# Fitting a nanobody to sirohydrochlorin chelatase

How can a protein grip a surface where greasy side chains lie among charged ones? Covering hydrocarbon is usually rewarding, but burying a charge without a partner is costly. This site on a sirohydrochlorin chelatase from Campylobacterales poses that problem across helices, loops and a strand. All structures and binding effects described here are computed, and none has been measured.

Target: MDKKIGIILVAHGSKHKKSNDEFIQLCDSIRVENLDKFDFIEHAFLEFEEPTIEMAIKSVHERSIDNVSVYPYFLNSGKHVSVDLPFIISEVETLYPSMKIELLNHFGSSKSILSIISSDLEAVL

Starting nanobody: QVQLVESGGGLVQAGGSLRLSCAASGFTISNALLAWYRQAPGKEREWVAAILRVNGELKYADSVKGRFTISRDNAKNTVYLQMNSLKPEDTAVYYCYVYTGGQYWGQGTQVTVSA

Modelled complex:
Amino acid sequence: MDKKIGIILVAHGSKHKKSNDEFIQLCDSIRVENLDKFDFIEHAFLEFEEPTIEMAIKSVHERSIDNVSVYPYFLNSGKHVSVDLPFIISEVETLYPSMKIELLNHFGSSKSILSIISSDLEAVL
Amino acid sequence: QVQLVESGGGLVQAGGSLRLSCAASGFTISNALLAWYRQAPGKEREWVAAILRVNGELKYADSVKGRFTISRDNAKNTVYLQMNSLKPEDTAVYYCYVYTGGQYWGQGTQVTVSA
């Protein structure tokens, strides 16, 4: 109640519009079903498309939300997850010292990923 | 100036129907995520229905599936919620929600369903 919580969902981004649209569609579904739990849910791209991560964080800050969790929509712990995102977050924290920005574990590290894949494979049967 | 104005709320007996409207001005809804939420006294706001922006997919909360229908009229820049087979549990303030480069809420319209 007293604490406002922002979520930023991050994908790499693509020059292919369809790829970006798929992510935006997923984020919209997440947004509508979770605004009872979080005060603001925004998406962002690392490259090729706006909003950038800094733009999304600025938008959260402008809404007077100081607690932000960043969720990387990445399958593997590549350079973007292990290096680029932590670096970007550390730089943005310098710009907005009142904000607490937490980088969450990426989607592919979810304990549920096995169940999702297994369920999808059942359609073959 | 961006505005969302809900209308169509009121008092209705259980089993009845209401149609809510949300007229938008200052932006177009044609490329927007559109949704309805509701909040009963003493409860948290809950999602009711949505039209997703990319493919126009319709989504509904389980509690309203088969009874409520969300729709839009882009020419009138208006989103609708048709509520049928209303129950006392549907009593709430209903809010229009639009997401298009920003987040916009209406002021709400009261729906009261009497037994």
């Amino acid at each position: 109640m007293d604490k406002k919580i922002g979520i930023i969902l991050v994908a790499h981004g693509s020059k292919h519009k369809k790829s970006n649209d798929e992510f935006i569609q997923l984020c919209d579904s997440i947004r509508v079903e979770n605004l009872d739990k979080f005060d603001f849910i925004e998406h962002a791209f690392l490259e090729f498309e706006e909003p950038t991560i800094e733009m999304a964080i600025k938008s959260v800050h402008e809404r007077s939300i100081d607690n932000v969790s960043v969720y990387p929509y990445f399958l593997n712990s590549g350079k973007h997850v292990s290096v680029d995102l932590p670096f970007i977050i550390s730089e943005v924290e310098t710009l907005y010292p009142s904000m607490k920005i937490e980088l969450l574990n990426h989607f592919g590290s979810s304990k549920s990923i096995l169940s999702i894949i297994s369920s999808d494979l059942e359609a073959v049967l | 100036q961006v505005q969302l104005v809900e209308s169509g709320g009121g008092l209705v007996q259980a089993g009845g129907s209401l149609r809510l409207s949300c007229a938008a001005s200052g932006f177009t809804i044609s490329n927007a995520l559109l949704a309805w939420y509701r909040q009963a006294p003493g409860k948290e706001r809950e999602w009711v229905a949505a039209i997703l922006r990319v493919n126009g997919e319709l989504k509904y909360a389980d509690s309203v599936k088969g009874r409520f229908t969300i729709s839009r009229d882009n020419a009138k820049n208006t989103v609708y919620l048709q509520m049928n087979s209303l129950k006392p549990e549907d009593t709430a303030v209903y809010y229009c929600y639009v997401y298009t480069g920003g987040q916009y809420w209406g002021q709400g319209t009261q729906v009261t369903v009497s037994a």

Numbering runs sequentially along each chain, without an antibody scheme. A "position" is always on the binder, while names such as V32 belong to the target unless marked otherwise. Each mutant is made from and compared with the template, the best design so far.

## 1. Position 55

Problem: What does N to H at position 55, in CDR2, do?

Solution: Predicted binding is about unchanged. Asparagine hydrogen-bonds to Q25 on the target helix, whereas histidine only grazes it, so that bond seems dispensable here. The template stays.

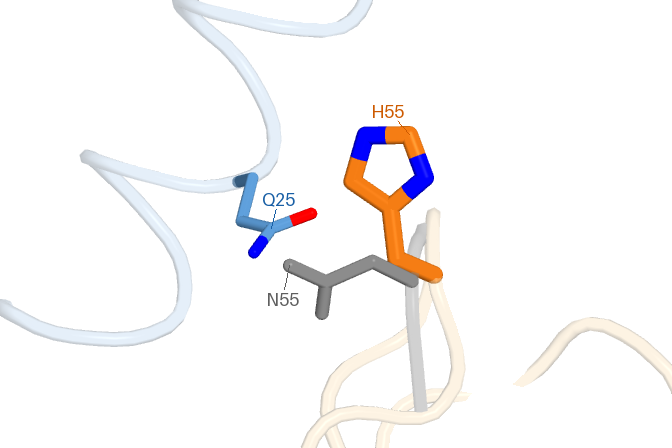
N to H at position 55 beside target Q25, with the old side chain gray, the new one orange and target residues blue. In every panel, a dashed line is a polar contact in that particular model; the text goes by what most predictions agree on, which may be fewer bonds.

## 2. Position 97

Problem: How does Y to G at position 97, in CDR3, fare?

Solution: The calculation is indifferent, and the template stands. Tyrosine's contact with L35 disappears, but the binder's Q103 trades F40 for L35, perhaps compensating.

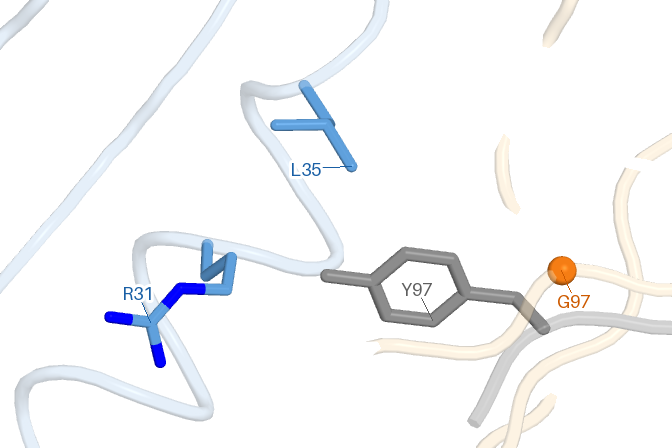
Y to G at position 97, with target R31 and L35.

## 3. Position 52

Problem: Does L to I at position 52, in CDR2, matter?

Solution: The mutation is computed to be neutral and is not kept. Isoleucine retains leucine's contact with Q25 and adds D28, which also bonds to the backbone at position 53. Loss of the salt bridge from the binder's K59 to E33 may offset these gains.

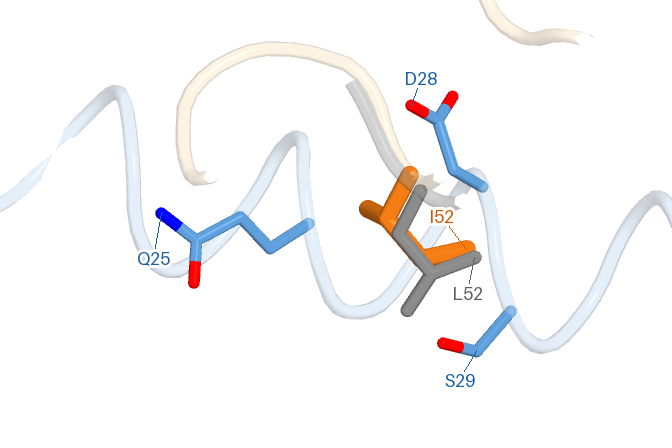
L to I at position 52, with target Q25, D28 and S29.

## 4. Positions 55, 57 and 97

Problem: What follows from N to R at position 55, E to G at position 57 and Y to W at position 97?

Solution: Predicted binding hardly moves, so the template remains. Tryptophan reaches R31 and V32 as well as L35, and the binder's W105 meets L35 too. Arginine gives up the Q25 bond and merely brushes K18, while glycine loses a faint Q25 contact. Gains and losses may cancel.

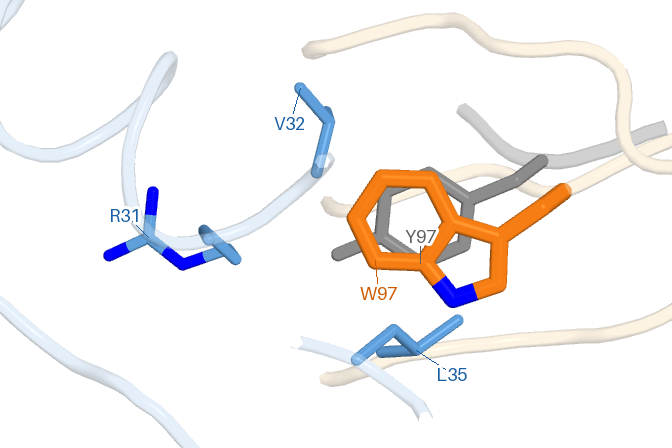
Y to W at position 97, with target R31, V32 and L35.

## 5. Positions 33 and 54

Problem: What about L to R at position 33, in CDR1, with V to N at position 54, in CDR2?

Solution: The pair is predicted to weaken binding greatly and is dropped. In the template, leucine rests against D28 and V32, and valine against D21 and Q25. The mutant cannot be placed reliably. A long, charged arginine may suit V32 poorly, but neither mutation is isolated.

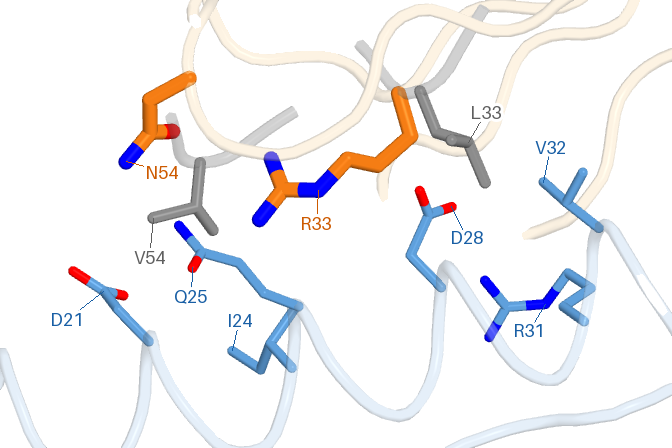
L to R at position 33 and V to N at position 54, with target D21, Q25, D28 and V32.

## 6. Positions 52 and 55

Problem: How does CDR2 respond to L to N at position 52 and N to D at position 55?

Solution: The calculation disfavors this mutant, leaving the template in place. Both original residues touch Q25, and the new arrangement is uncertain. Losing hydrocarbon while adding negative charge near the acidic D28 could be responsible.

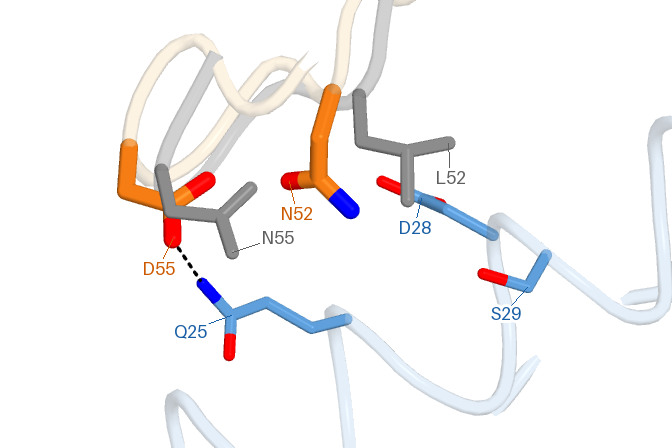
L to N at position 52 and N to D at position 55, with target Q25, D28 and S29.

## 7. Positions 54 and 102

Problem: What comes of V to G at position 54 with G to E at position 102, in CDR3?

Solution: Together they are predicted to strengthen binding, and this mutant becomes the template. Glutamate forms a salt bridge with R63, which glycine only skimmed, and the backbone at position 101 bonds to R63 too. Position 54 largely releases D21 and Q25, while the binder's R53 gains packing and a backbone bond with D28. Charge pairing and a more flexible CDR2 may both contribute.

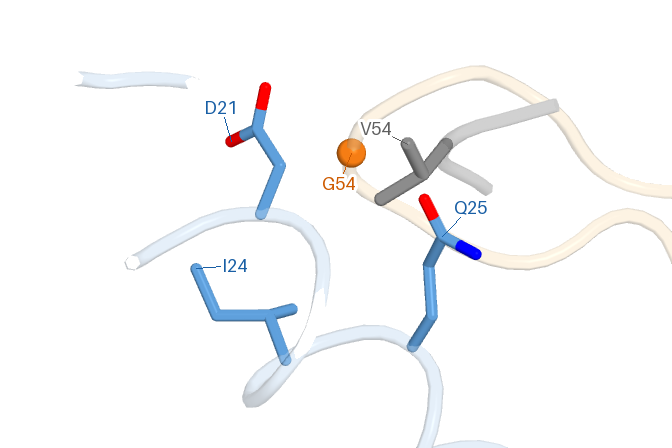
V to G at position 54, with target D21, I24 and Q25.

## 8. Positions 54 and 99

Problem: What is the effect of G to D at position 54 with Y to G at position 99, in CDR3?

Solution: The combination is computed to be highly unfavorable and is discarded, with no dependable model of the complex. Glycine removes a ring that lies against R31 and hydrogen-bonds to E42, while aspartate puts negative charge near D21. Either could be costly.

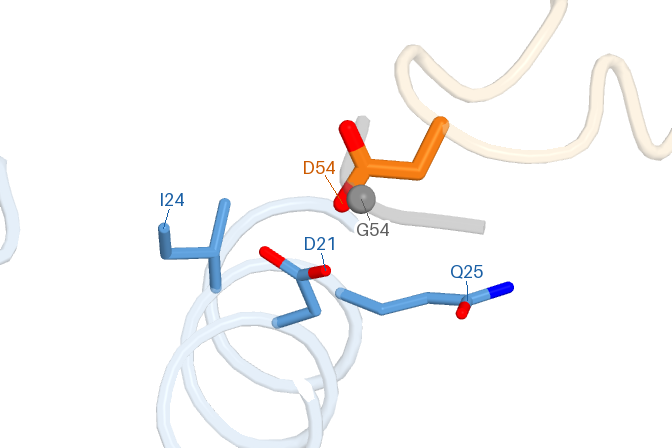
G to D at position 54, with target D21, I24 and Q25.

## 9. Position 54

Problem: How does G to H at position 54 compare?

Solution: This mutation is predicted to weaken binding, so glycine stays. Histidine gains contact with I24, and the binder's Q103 bonds to the D39 backbone. However, position 53 loses its backbone bond to D28, and the binder's W105 leaves L35. The ring may keep the loop from settling against the helix.

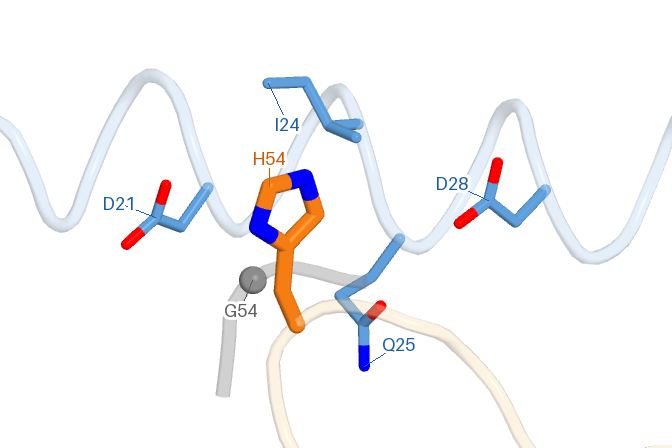
G to H at position 54, with target D21, I24, Q25 and D28.

## 10. Position 33

Problem: What does L to F at position 33 do?

Solution: The calculation strongly disfavors it, and the template holds. Leucine fits against D28, R31 and V32, but phenylalanine yields no trustworthy placement. Both are hydrophobic, so the ring's size or shape is the likelier obstacle.

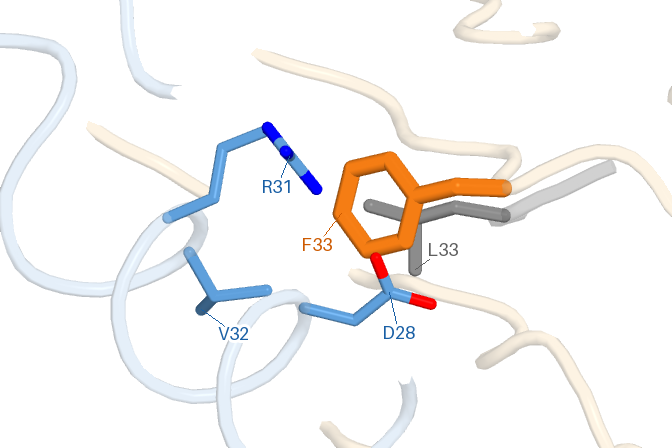
L to F at position 33, with target D28, R31 and V32.

## 11. Positions 53, 57 and 59

Problem: How do R to H at position 53, E to L at position 57 and K to Y at position 59 fare in CDR2?

Solution: The set is computed to be unfavorable and is not adopted. Histidine replaces arginine's salt bridge to D28 with hydrogen bonding, and position 57 still just brushes Q25. Tyrosine keeps the S29 contact, adds V32 and bonds to E33. These gains may not repay removing positive charges from an acidic surface.

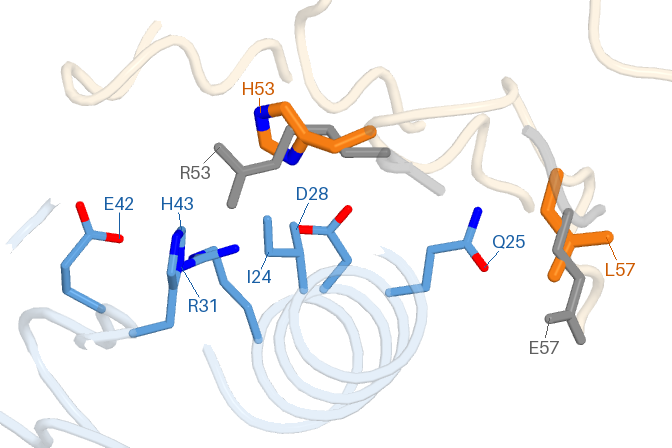
R to H at position 53 and E to L at position 57, with target Q25, D28 and R31.

## 12. Positions 33, 59 and 97

Problem: What results from L to S at position 33, K to R at position 59 and Y to T at position 97?

Solution: This mutant is favored by the calculation and becomes the template. Serine only skims R31 and V32, threonine keeps the L35 contact, and arginine bonds to S29 and forms a salt bridge with E33. The binder's framework Y37 gains hydrogen bonds to the backbone of E33, N34 and L35, though its W47 leaves V32. Smaller side chains may allow a closer approach, but no mutation can be credited alone.

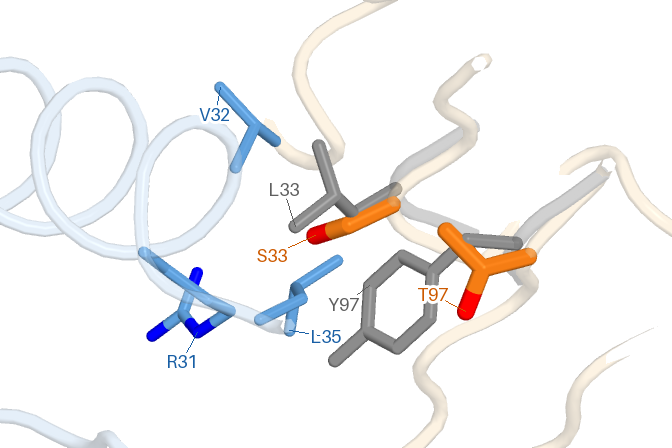
L to S at position 33 and Y to T at position 97, with target R31, V32 and L35 and the old binder laid onto the new pose.

## 13. Positions 53 and 59

Problem: What happens with R to P at position 53 and R to Y at position 59?

Solution: Binding is predicted to weaken sharply, so both arginines stay. Their salt bridges, now to E42 and E33 respectively, vanish. Proline leans on D28, and tyrosine only grazes Q25 and S29. Positions 54 and 55 also lose hydrogen bonds to the helix, suggesting that proline distorts the loop.

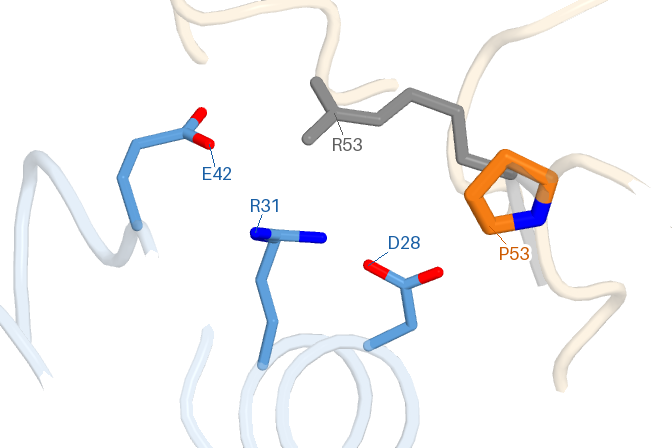
R to P at position 53, with target D28, R31 and E42.

## 14. Position 33

Problem: How does S to Y at position 33 turn out?

Solution: It is computed to be very unfavorable, and serine remains. Serine sits lightly beside R31 and V32, whereas the tyrosine mutant has no convincing fit. As with phenylalanine, there seems to be too little room for a ring.

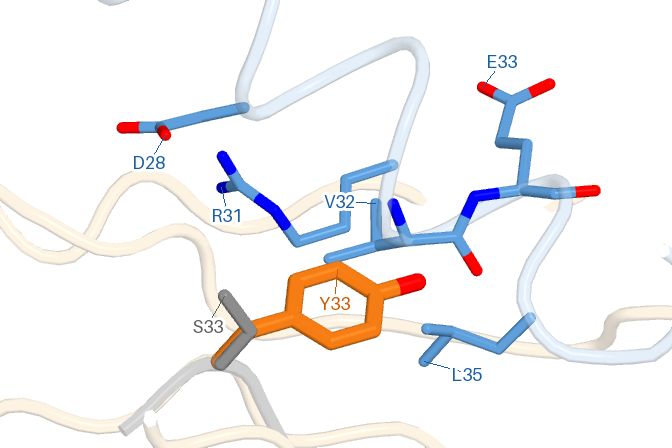
S to Y at position 33, laid onto the template's pose, with target R31, V32 and L35.

## 15. Position 99

Problem: What does Y to L at position 99 change?

Solution: This mutation is strongly disfavored by the calculation and is dropped. Tyrosine now nestles among R31, L35, F40 and E42, hydrogen-bonding to E42 and the I41 backbone. Leucine has neither the flat ring nor the hydroxyl, which plausibly explains why its complex is poorly defined.

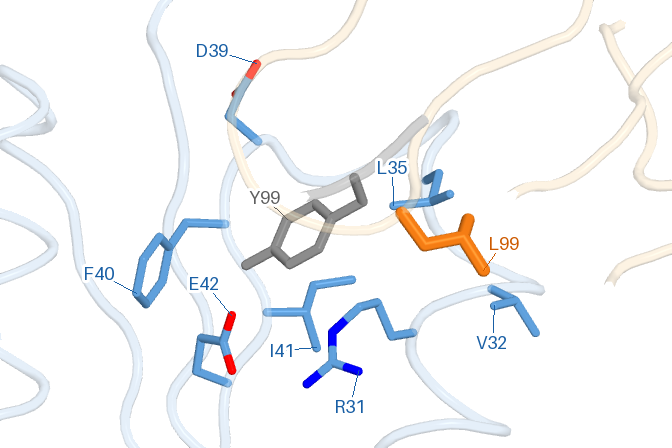
Y to L at position 99, laid onto the template's pose, with target R31, L35, F40, I41 and E42.

## 16. Positions 51 and 53

Problem: What about I to S at position 51 with R to L at position 53, both in CDR2?

Solution: The pair is predicted to weaken binding substantially, and the template stands. Serine loses a slight V32 contact, and leucine cannot keep the E42 salt bridge, though its backbone bonds to Q25. The nanobody moves, pulling its L52 off D28 and V32. Lost charge pairing or lost support within the loop could be the cause.

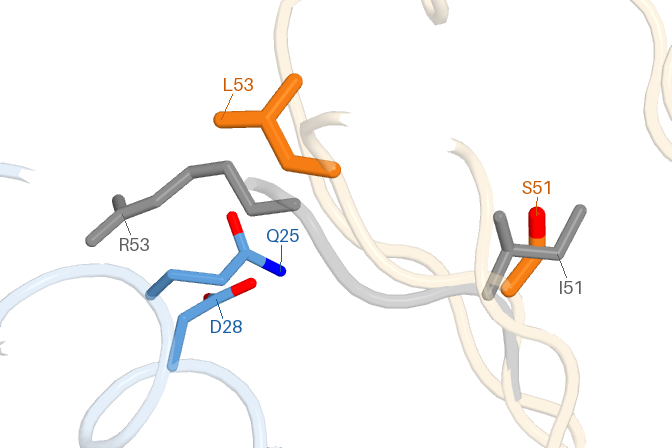
I to S at position 51 and R to L at position 53, with target Q25 and D28 and the old binder laid onto the new pose.

## 17. Positions 33, 52 and 99

Problem: How do S to V at position 33, L to N at position 52 and Y to F at position 99 combine?

Solution: The calculation heavily disfavors them, so none is kept. The nanobody sits differently, with valine against S29 and V32, while asparagine gives up leucine's hold on D28 and V32. Phenylalanine, lacking the hydroxyl, retains only R31, and position 53 loses E42. The hydroxyl may matter, but this mutant does not isolate it.

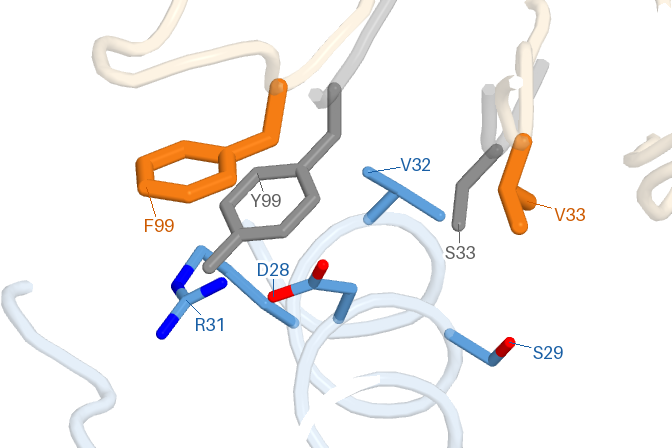
S to V at position 33 and Y to F at position 99, with target S29, R31 and V32 and the old binder laid onto the new pose.

## 18. Positions 57, 97 and 101

Problem: What follows from E to D at position 57, T to S at position 97 and G to P at position 101?

Solution: The mutant is computed to be markedly unfavorable and is set aside. Its placement is unreliable, leaving the causes open. Position 57 had little contact to lose, but serine lacks threonine's methyl beside L35. Proline restricts a backbone that bonds to R63 and removes its amide hydrogen.

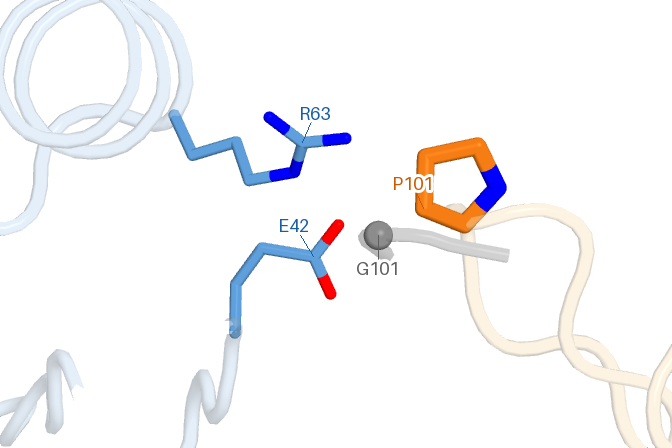
G to P at position 101, with target E42 and R63.

## 19. Position 101

Problem: What does G to M at position 101, in CDR3, do?

Solution: Methionine is predicted to strengthen binding and is kept. The backbone bond to R63 survives, and the new side chain lies against F40, E42 and R63. Its flexible, nonpolar length probably covers surface that glycine left bare.

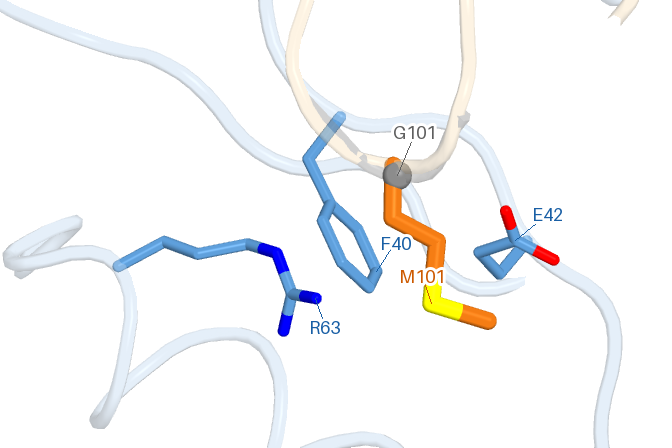
G to M at position 101, with target F40, E42 and R63.

## What this target wants

Mutant 19 is the best design overall, with a confidently modelled interface and far stronger predicted binding than the start. It carries S33, G54, R59, T97, M101 and E102 on the binder.

Final nanobody: QVQLVESGGGLVQAGGSLRLSCAASGFTISNASLAWYRQAPGKEREWVAAILRGNGELRYADSVKGRFTISRDNAKNTVYLQMNSLKPEDTAVYYCTVYTMEQYWGQGTQVTVSA

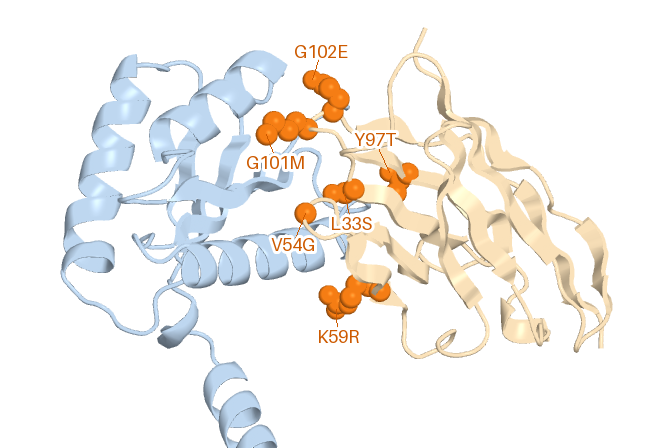
The final complex, with the target pale blue, the binder pale orange and side chains that differ from the start as orange spheres.

The predictions favor a center built on tyrosine at position 99, which covers R31, L35 and F40 while bonding to I41 and E42. Beside it, they favor flexible, nonpolar methionine at position 101. The binder's framework Y37 bonds to the target backbone from V32 to L35, its L52 covers V32, and its T97 and W105 meet L35.

Around this center, the favored designs pair opposite charges: arginines at positions 53 and 59 face E42 and E33, and glutamate at position 102 faces R63. They also keep positions 33, 54 and 97 small. These preferences rest largely on combined mutations, so their individual weights are uncertain.

The clearest things to avoid, according to the calculation, are aromatic rings at position 33, histidine at position 54 and leucine at position 99. Mutants that remove the arginine at position 53, put asparagine at position 52 or add proline to these loops are also disfavored, though always alongside other mutations.